Nanobody designs against a PadR family transcriptional regulator

The starting design was a nanobody of 118 residues, modelled against a PadR family transcriptional regulator from Streptomycetaceae. All structures and binding effects described here were computed, and none is an experimental finding.

Target sequence: MDPSQLLKGVLDLAVLAVLREEDGYGYDVLRRLRKAGLDDVGDASVYGTLRRLYNAGLLTSYVVASDEGPNRKYYALNEPGRQRFRESTDTWNSFARTMSELVGETR

Starting nanobody: QVQLQESGGGLVQAGGSLRLSCAASGTTFSSDEMGWYRQAPGKEREFVATIDSDGDTNYADSVKGRFTISRDNAKNTVYLQMNSLKPEDTAVYYCAVWPFGRPKPEYWGQGTQVTVSS

In silico complex, binder last:
Amino acid sequence: MDPSQLLKGVLDLAVLAVLREEDGYGYDVLRRLRKAGLDDVGDASVYGTLRRLYNAGLLTSYVVASDEGPNRKYYALNEPGRQRFRESTDTWNSFARTMSELVGETR
Amino acid sequence: QVQLQESGGGLVQAGGSLRLSCAASGTTFSSDEMGWYRQAPGKEREFVATIDSDGDTNYADSVKGRFTISRDNAKNTVYLQMNSLKPEDTAVYYCAVWPFGRPKPEYWGQGTQVTVSS
């Protein structure tokens, strides 16, 4: 199975997890995802995910001014976003438990 | 490969206007920050204007109120409308790209000459 197909199902949760730890701007979120082991995640996927979550009312954003260059937009979880993270984490844990039983891995 | 192609430079009298364009290829564009820098003879390259993926702009104090940056994501193009031009605006203008909010610009155009005569 192509790992990128697995990632499509969980990228929202991964981004919420990164932002739950600390607010971040787009490239920072990408960098933290890759540091966590999601090496194949790219600019477009993270950008699309951040936009989708923001438009769904799960994130807020704020701008940090720059003296020379683009202002930097940070994303933060709001309370609906934190609730979505908790719910999605529970769904993932249940799914992961079921899959472990099916494939015979109990460690 | 990312390619940036600037156009719209030229010679113009003081008080006049020019519109610079920068067409980008090889990048997502809609997720990128774009901007303009300029370099006059004997001076260091200086910041002029930037625009982020959501249209938020930032301007150098020397151009505020006279220059306007905009973007057209359908054409993968960023524009710099320069009004009320002054001789001190004479410079080579460079387009720059920050892919997905990178800390520093990663790609630069070749530059387009703007000359403002008194």
């Amino acid at each position: 199975m192509d790992p990128s197909q697995l990632l499509k199902g969980v990228l929202d949760l991964a981004v919420l997890a990164v932002l739950r730890e600390e607010d971040g701007y787009g490239y920072d979120v990408l960098r933290r995802l890759r540091k966590a082991g999601l090496d194949d995640v790219g600019d477009a996927s993270v950008y699309g995910t951040l936009r989708r979550l923001y438009n769904a009312g799960l994130l807020t954003s704020y701008v940090v001014a720059s003296d020379e260059g683009p202002n930097r937009k940070y994303y933060a979880l709001n309370e609906p976003g934190r609730q979505r993270f908790r719910e999605s984490t529970d769904t993932w844990n249940s799914f992961a438990r079921t899959m472990s039983e099916l494939v015979g891995e109990t460690r | 490969q990312v390619q940036l192609q600037e156009s719209g430079g030229g010679l113009v009298q003081a008080g006049g206007s020019l519109r610079l364009s920068c067409a980008a290829s090889g990048t997502t564009f809609s997720s990128d920050e774009m901007g303009w820098y300029r370099q006059a003879p004997g001076k260091e390259r200086e910041f002029v204007a930037t625009i982020d993926s959501d249209g938020d702009t930032n301007y150098a104090d020397s151009v505020k109120g006279r220059f306007t940056i905009s973007r057209d994501n359908a054409k993968n193009t960023v524009y710099l409308q320069m009004n009320s031009l002054k001789p001190e605006d004479t410079a080579v203008y460079y387009c720059a790209v920050w892919p997905f909010g990178r800390p520093k610009p990663e790609y630069w155009g070749q530059g387009t000459q703007v000359t403002v005569s008194s």

Residues are numbered sequentially along each chain, not by an antibody scheme, and belong to the binder unless identified as the target's.

The nanobody sat across two patches. On the target's helices, Phe100 of CDR3 lay among Gly26, Tyr27, Leu30, Asp43, Val46 and Tyr47. Arg102 formed a salt bridge with target Asp43, while Ser30 and Ser31 of CDR1 met target Tyr47. The second patch, the target loop from Ser66 to Asn71, was held by Glu33, framework Phe47, Thr50, Asn58 and Trp98, with Asp54 pairing with target Lys73 nearby. Each design was built on and compared with the baseline, the best design up to that point.

Design 1. Serine 30 to asparagine was combined with glycine 101 to leucine. Ser30 had made a backbone hydrogen bond to target Tyr47, and Gly101 had grazed target Tyr25, Tyr27 and Arg72. Should the pair be adopted, the model predicted, the target would be held more weakly. No reliable pose emerged. Leucine may have crowded the CDR3 loop, but the two effects could not be separated.

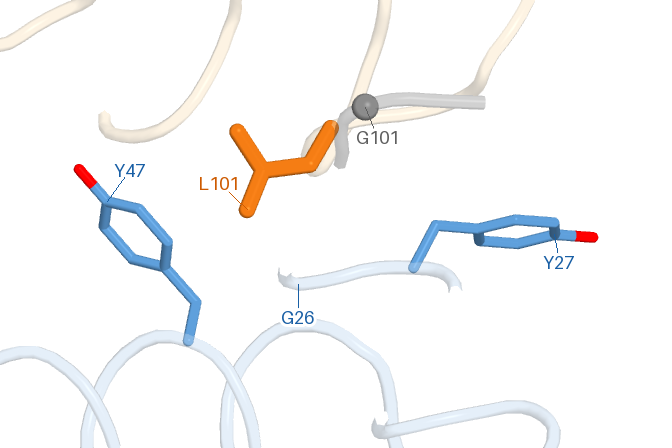
Glycine 101 to leucine near target Gly26, Tyr27 and Tyr47, with the old side chain gray, the new one orange and target residues blue. In every panel, a dashed line is a polar contact in that particular model; a bond that most other predictions lack is treated as absent in the text.

Design 2. The substitutions were serine 30 to glycine, phenylalanine 100 to threonine and arginine 102 to isoleucine. Ser30 had bonded to target Tyr47, Phe100 had filled the pocket between the helices, and Arg102 had paired with target Asp43. When all three were applied, predicted binding weakened greatly. The binder found no dependable placement, plausibly because a large hydrophobic group and a salt bridge went together.

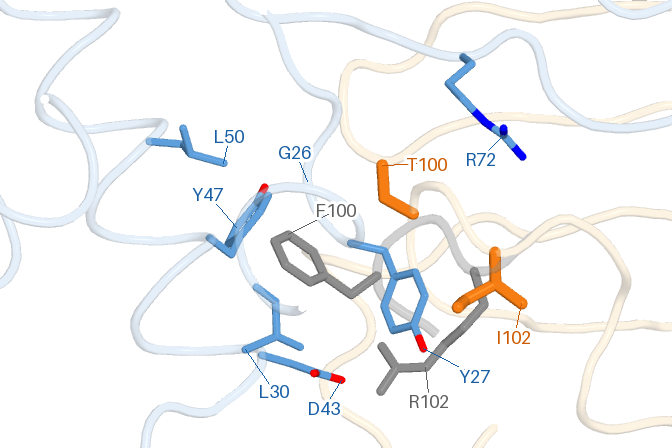
Phenylalanine 100 to threonine and arginine 102 to isoleucine, overlaid on the baseline pose by target Tyr27, Leu30 and Asp43.

Design 3. Glycine 101 to serine altered a CDR3 residue in marginal contact with target Tyr25, Tyr27 and Arg72. With serine in place, computed binding was enhanced, and this became the baseline. The same faint contacts remained and did not explain the gain. Serine, being less flexible than glycine, may have steadied the loop.

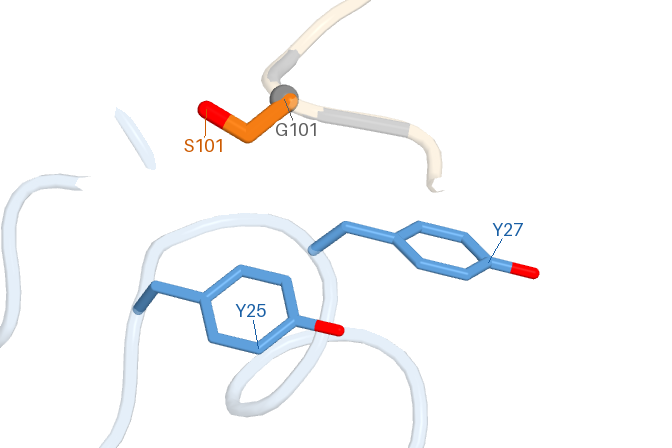
Glycine 101 to serine beside target Tyr25 and Tyr27.

Design 4. Serine 30 to glutamate replaced a residue that now only brushed target Tyr47. Predicted affinity improved over the baseline, and the substitution was kept. Glu30 touched that tyrosine just as lightly, and Tyr37 lost a hydrogen bond to the backbone of target Glu68. The contacts gave no explanation, although attraction to the nearby target Arg51 was possible.

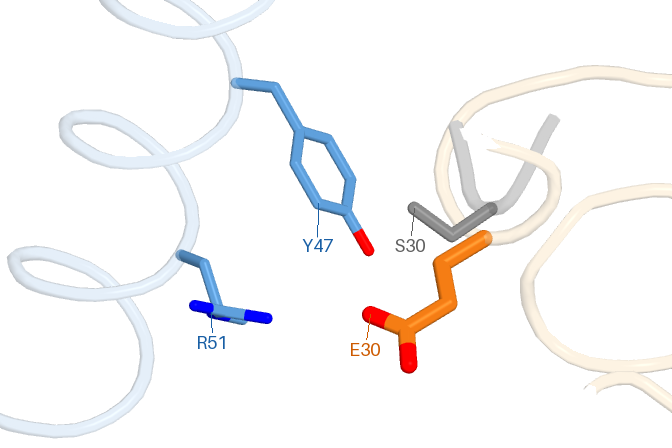
Serine 30 to glutamate near target Tyr47 and Arg51.

Design 5. Proline 99 to isoleucine accompanied phenylalanine 100 to leucine. Pro99 had scarcely reached target Asp43, while Phe100 occupied the pocket. The model expected the target to be held more tightly, and both were carried forward. Ile99 rested against target Asp43, and Leu100 kept the pocket contacts and made a backbone-to-backbone hydrogen bond with target Tyr27. Asp32 and Asp52 engaged target Tyr47 and Lys73 respectively, as Ser31 and Pro103 lost packing. The loop may have seated better, though this design could not apportion the credit.

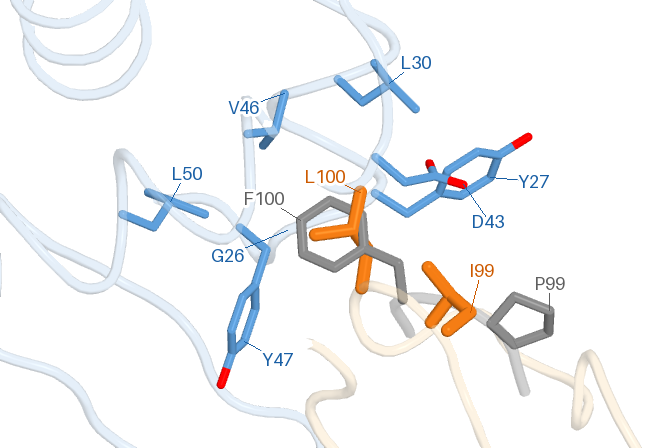
Proline 99 to isoleucine and phenylalanine 100 to leucine among target Tyr27, Leu30, Asp43, Val46 and Tyr47.

Design 6. Serine 31 to glycine, aspartate 32 to alanine and aspartate 52 to threonine came together. Ser31 had skimmed target Tyr47, Asp32 had leaned on it, and Asp52 had paired with target Lys73. When these were applied, modelled binding strengthened, giving a new baseline. The new residues touched little, and Asp54 and Asp56 lost contacts with target Arg51 and Val63 respectively. However, Phe29 reached target Tyr47, Thr57 made a backbone hydrogen bond to target Asn71, and Trp98 met target Gly69. The benefit probably came through these neighbours settling in.

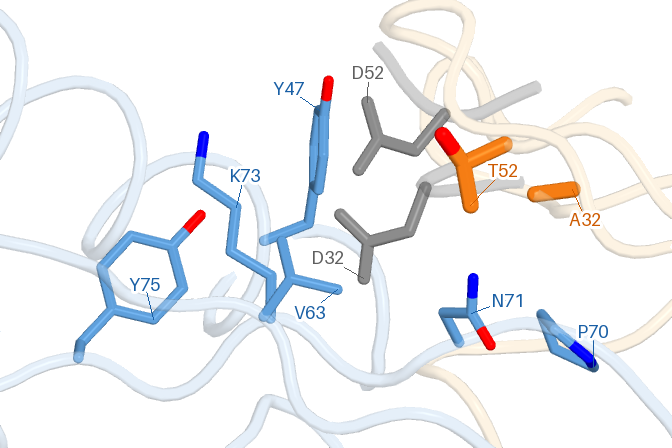
Aspartate 32 to alanine and aspartate 52 to threonine near target Tyr47, Pro70, Asn71 and Lys73.

Design 7. Proline 103 to glutamine changed a CDR3 residue that lay against target Tyr27. With glutamine there, predicted binding was reduced, and proline stayed. Gln103 left the tyrosine and only grazed target Arg72. Proline likely supplied both loop rigidity and a nonpolar face for the aromatic ring.

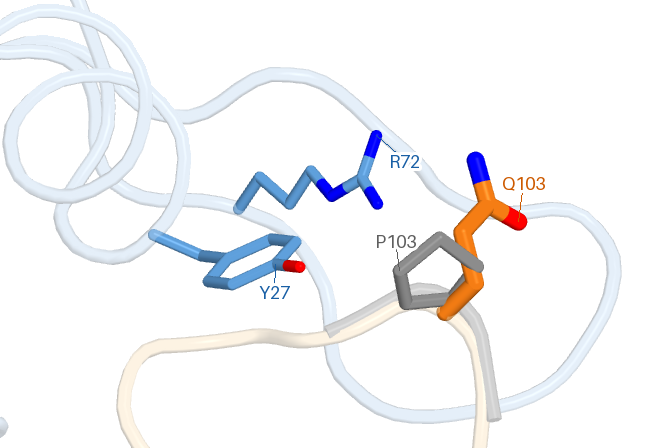
Proline 103 to glutamine near target Tyr27 and Arg72.

Design 8. This combined threonine 57 to serine, leucine 100 to asparagine and proline 103 to glutamine. The old residues had engaged target Asn71, the pocket and target Tyr27, respectively. Computed affinity fell far below the baseline, and the model could not place the binder with confidence. Gln103 had already been unfavorable alone, and a polar amide in the largely hydrophobic pocket probably added to the cost.

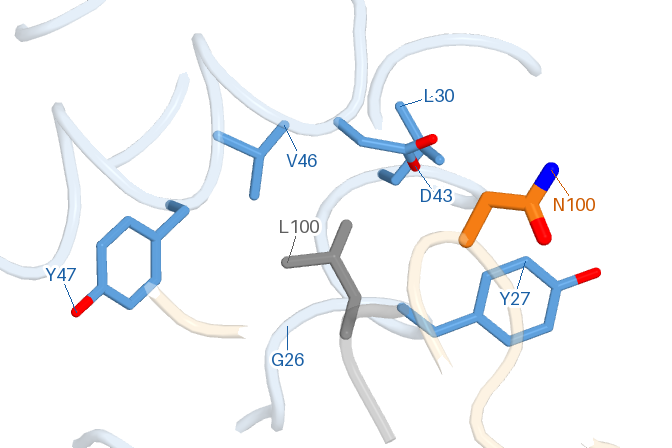
Leucine 100 to asparagine, overlaid on the baseline pose among target Tyr27, Leu30, Val46 and Tyr47.

Design 9. Glycine 31 to aspartate added a side chain where CDR1 passed lightly over target Tyr47. The target was predicted to be held more weakly, so glycine remained. Asp31 did settle against the tyrosine, but Trp98 lost target Gly69. The added contact may have nudged the binder away from its fit on the loop.

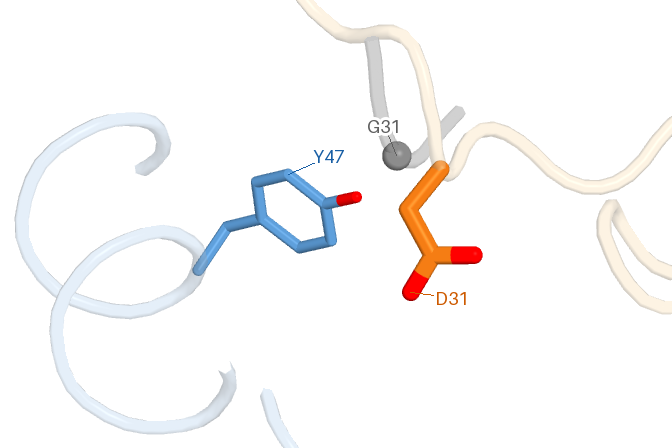
Glycine 31 to aspartate beside target Tyr47.

Design 10. Glutamate 30 to serine was paired with arginine 102 to lysine. By now Glu30 lay on target Tyr47 and formed a salt bridge with target Arg51. Arg102 touched target Tyr27 and paired with target Asp43, close to the like-charged target Arg34. When both were applied, predicted binding weakened, and neither was kept. Lys102 preserved the packing and salt bridge, whereas Ser30 hardly reached either partner. That pointed to position 30 without clearing lysine.

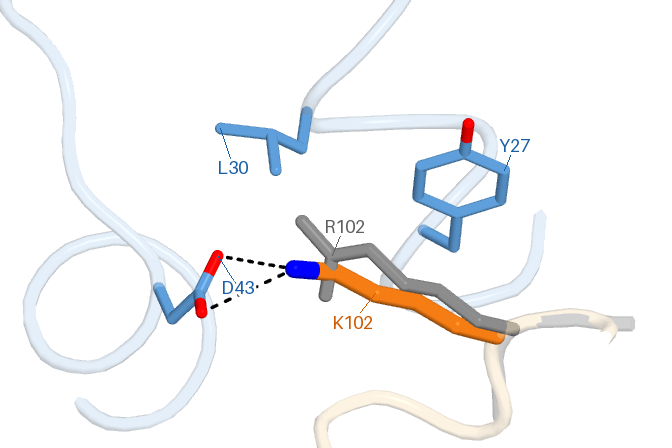
Arginine 102 to lysine near target Tyr27, Leu30 and Asp43.

Design 11. The substitutions were phenylalanine 29 to tryptophan, glycine 31 to lysine and isoleucine 99 to tyrosine. Phe29 had contacted target Asp43 and Tyr47, Gly31 had brushed the latter, and Ile99 had rested on the former. With these applied, modelled binding was reduced, and the baseline stood. Lys31 reached target Ala44 and Tyr47, but Trp29 disengaged and Tyr99 made only slight contact. Thr57 and Trp98 lost contacts with the target loop, though Tyr37 and Asn58 gained some. The added bulk probably shifted the binder.

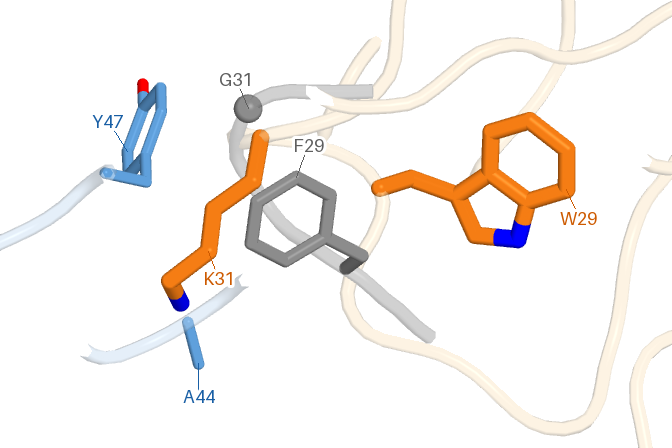
Phenylalanine 29 to tryptophan and glycine 31 to lysine near target Ala44 and Tyr47, with the old binder overlaid on the new pose.

Design 12. Leucine 100 to phenylalanine returned the original residue to the pocket leucine had filled. Predicted affinity dropped sharply, and leucine was retained. Phe100 kept the backbone bond to target Tyr27 but lay against target Asp43, Ala44 and Tyr47, no longer reaching Gly26, Leu30 or Val46. Phe29, Trp98 and Ile99 each lost a contact. The ring had entered the pocket in the starting design, so its poor fit here probably depended on the altered surroundings.

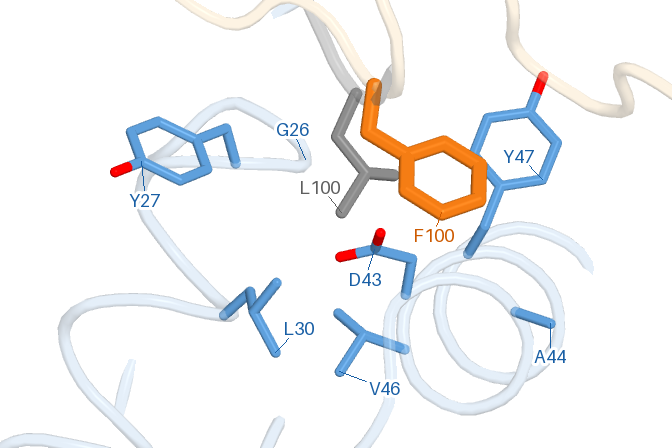
Leucine 100 to phenylalanine among target Tyr27, Leu30, Asp43, Ala44 and Tyr47.

Design 13. Threonine 50 to isoleucine changed a CDR2 residue that touched target Gly69 and Pro70 and hydrogen-bonded to the glycine's backbone. The model expected the target to be held far more weakly, and threonine stayed. Ile50 retained only target Pro70. Glu33, Phe47 and Asp56 also lost loop contacts, although Ser53 gained a bond to target Tyr47. The hydroxyl had apparently positioned the loop in a way a hydrocarbon could not.

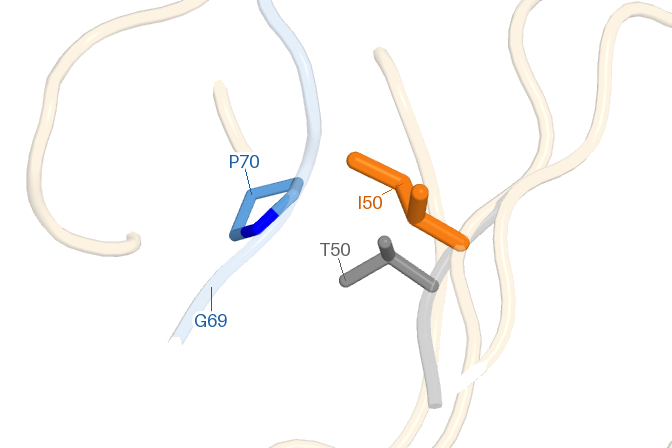
Threonine 50 to isoleucine beside target Gly69 and Pro70.

Design 14. Glutamate 33 to methionine replaced a CDR1 residue lying against target Pro70. When it was applied, computed binding weakened greatly, and it was dropped. Met33 still met the proline, and Arg102 gained a backbone bond to target Arg72, but Thr57 and Trp98 lost their holds on target Asn71 and Gly69. These changes did not readily account for so large a loss.

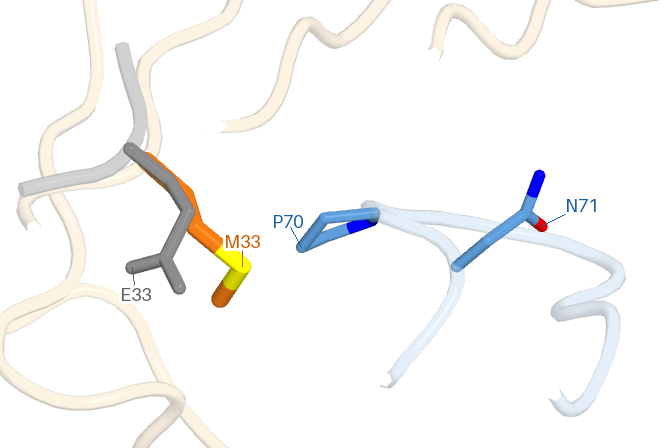
Glutamate 33 to methionine near target Pro70 and Asn71.

Design 15. Aspartate 54 to glutamate came with asparagine 58 to histidine and leucine 100 to tyrosine. Asp54 had paired with target Lys73, Asn58 had bonded to the backbone of target Ser66 and Gly69, and Leu100 had filled the pocket. With all three applied, predicted binding was much reduced, and none was kept. His58 preserved those bonds, but Glu54 lost the salt bridge, and Tyr100 met only target Asp43, Ala44 and Tyr47. Thr50 also released target Gly69. Poor pocket filling was one likely cause among several.

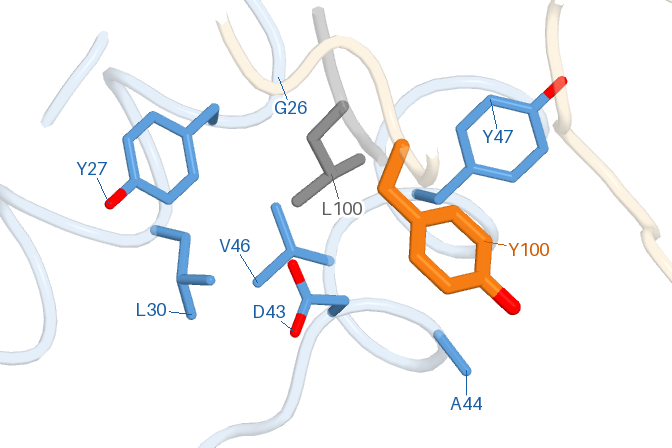
Leucine 100 to tyrosine among target Tyr27, Leu30, Asp43, Ala44 and Tyr47.

Design 16. This joined aspartate 54 to phenylalanine, leucine 100 to threonine and arginine 102 to lysine. Asp54 and Arg102 had paired with target Lys73 and Asp43, and Leu100 had occupied the pocket. Modelled affinity fell far short of the baseline, and no trustworthy pose was found. Phenylalanine could not replace a salt bridge, and threonine was probably too short and polar for the pocket, but neither was tested alone.

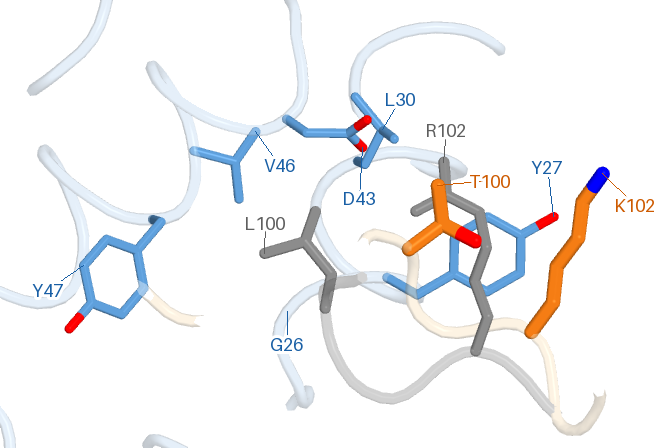
Leucine 100 to threonine and arginine 102 to lysine, overlaid on the baseline pose by target Tyr27, Leu30 and Asp43.

Design 17. The substitutions were phenylalanine 29 to leucine, isoleucine 99 to histidine and leucine 100 to tyrosine. All three old residues had touched target Asp43, and Phe29 and Leu100 had shared target Tyr47. The target was predicted to be held much more weakly, leaving the baseline unchanged. Leu29 and His99 made no lasting contact, and Tyr100 again missed target Leu30 and Val46. Thr57 and Trp98 lost loop contacts too, suggesting that both patches had loosened.

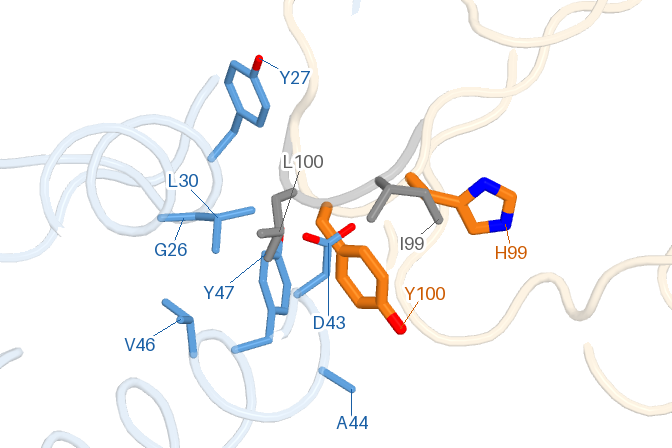
Isoleucine 99 to histidine and leucine 100 to tyrosine near target Tyr27, Asp43, Ala44 and Tyr47.

Design 18. Threonine 57 to asparagine was combined with isoleucine 99 to histidine and arginine 102 to tyrosine. Thr57 had bonded to target Asn71, while Ile99 and Arg102 had engaged target Asp43. When these were applied, predicted binding weakened substantially, and they were set aside. His99 kept its contact, and Tyr102 met target Tyr27 and Leu30 and hydrogen-bonded to target Asp43. Asn57 lost the bond, however, and Phe29 left target Tyr47. With the salt bridge gone and Glu106 now near target Asp43, the charge balance may have suffered.

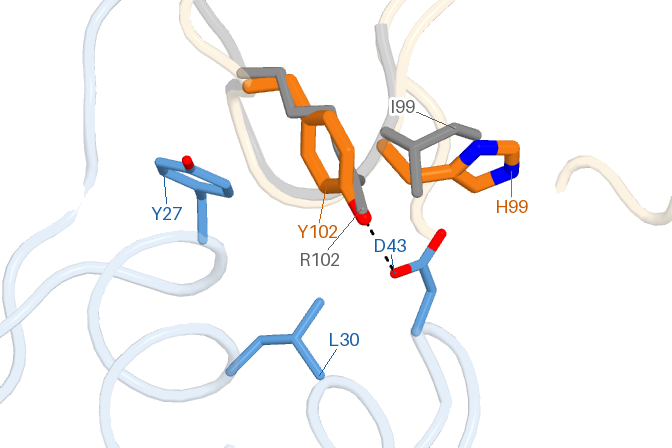
Isoleucine 99 to histidine and arginine 102 to tyrosine near target Tyr27, Leu30 and Asp43.

Design 19. Threonine 52 to tyrosine accompanied asparagine 58 to glycine. Thr52 had brushed target Pro70 and Asn71, and Asn58 had bonded to the backbone of target Ser66 and Gly69. With both applied, computed binding was greatly reduced, and neither was adopted. Tyr52 reached the backbone of target Asn71 and lay against target Lys73, but Gly58 held nothing steadily. Phe29, Glu33 and Phe47 lost contacts as well. The new interactions probably could not replace the asparagine's hydrogen bonds.

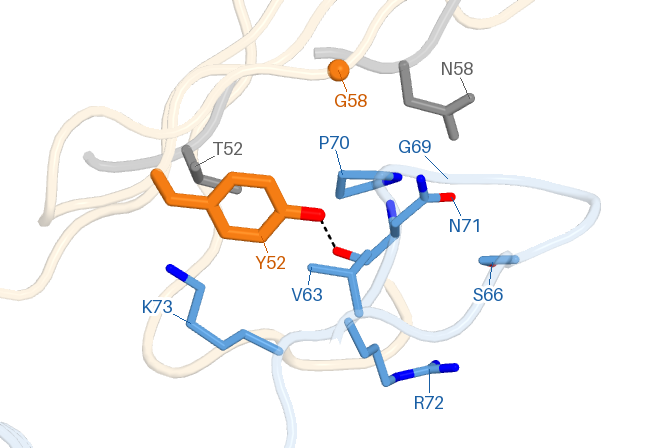
Threonine 52 to tyrosine and asparagine 58 to glycine along target Ser66, Gly69, Pro70, Asn71 and Lys73.

The best overall was design 6, which carried Glu30, Gly31, Ala32, Thr52, Ile99, Leu100 and Ser101. It was predicted to bind far better than the starting nanobody, with a confidently modelled interface.

Final nanobody: QVQLQESGGGLVQAGGSLRLSCAASGTTFEGAEMGWYRQAPGKEREFVATITSDGDTNYADSVKGRFTISRDNAKNTVYLQMNSLKPEDTAVYYCAVWILSRPKPEYWGQGTQVTVSS

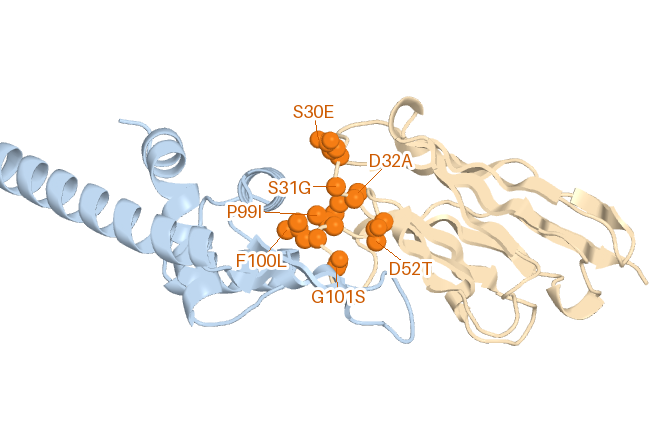
The whole final complex, with the target pale blue, the binder pale orange and side chains that differ from the start as orange spheres.

On the helical patch, the predictions favored leucine at 100, reaching target Leu30 and Val46 and bonding through its backbone to target Tyr27. Beside it they favored Ile99, a small Ser101 against target Tyr25 and Arg72, and Pro103 on target Tyr27. Phe29 and Gly31 suited target Tyr47. Charges were best matched by Glu30 for target Arg51, Asp54 for target Lys73 and Arg102 for target Asp43, though none of these salt bridges was tested in isolation.

On the target loop, the predictions favored polar side chains able to bond to exposed backbone, chiefly Thr50 and Asn58. Glu33, Phe47 and Trp98 supplied packing, and Asp56 and Thr57 held target Asn71. They argued against hydrophobic replacements at 33 and 50, aspartate at 31, glutamine at 103 and, in this background, an aromatic ring at 100. Small polar residues at 100 were also best avoided, although that evidence came only from combined substitutions.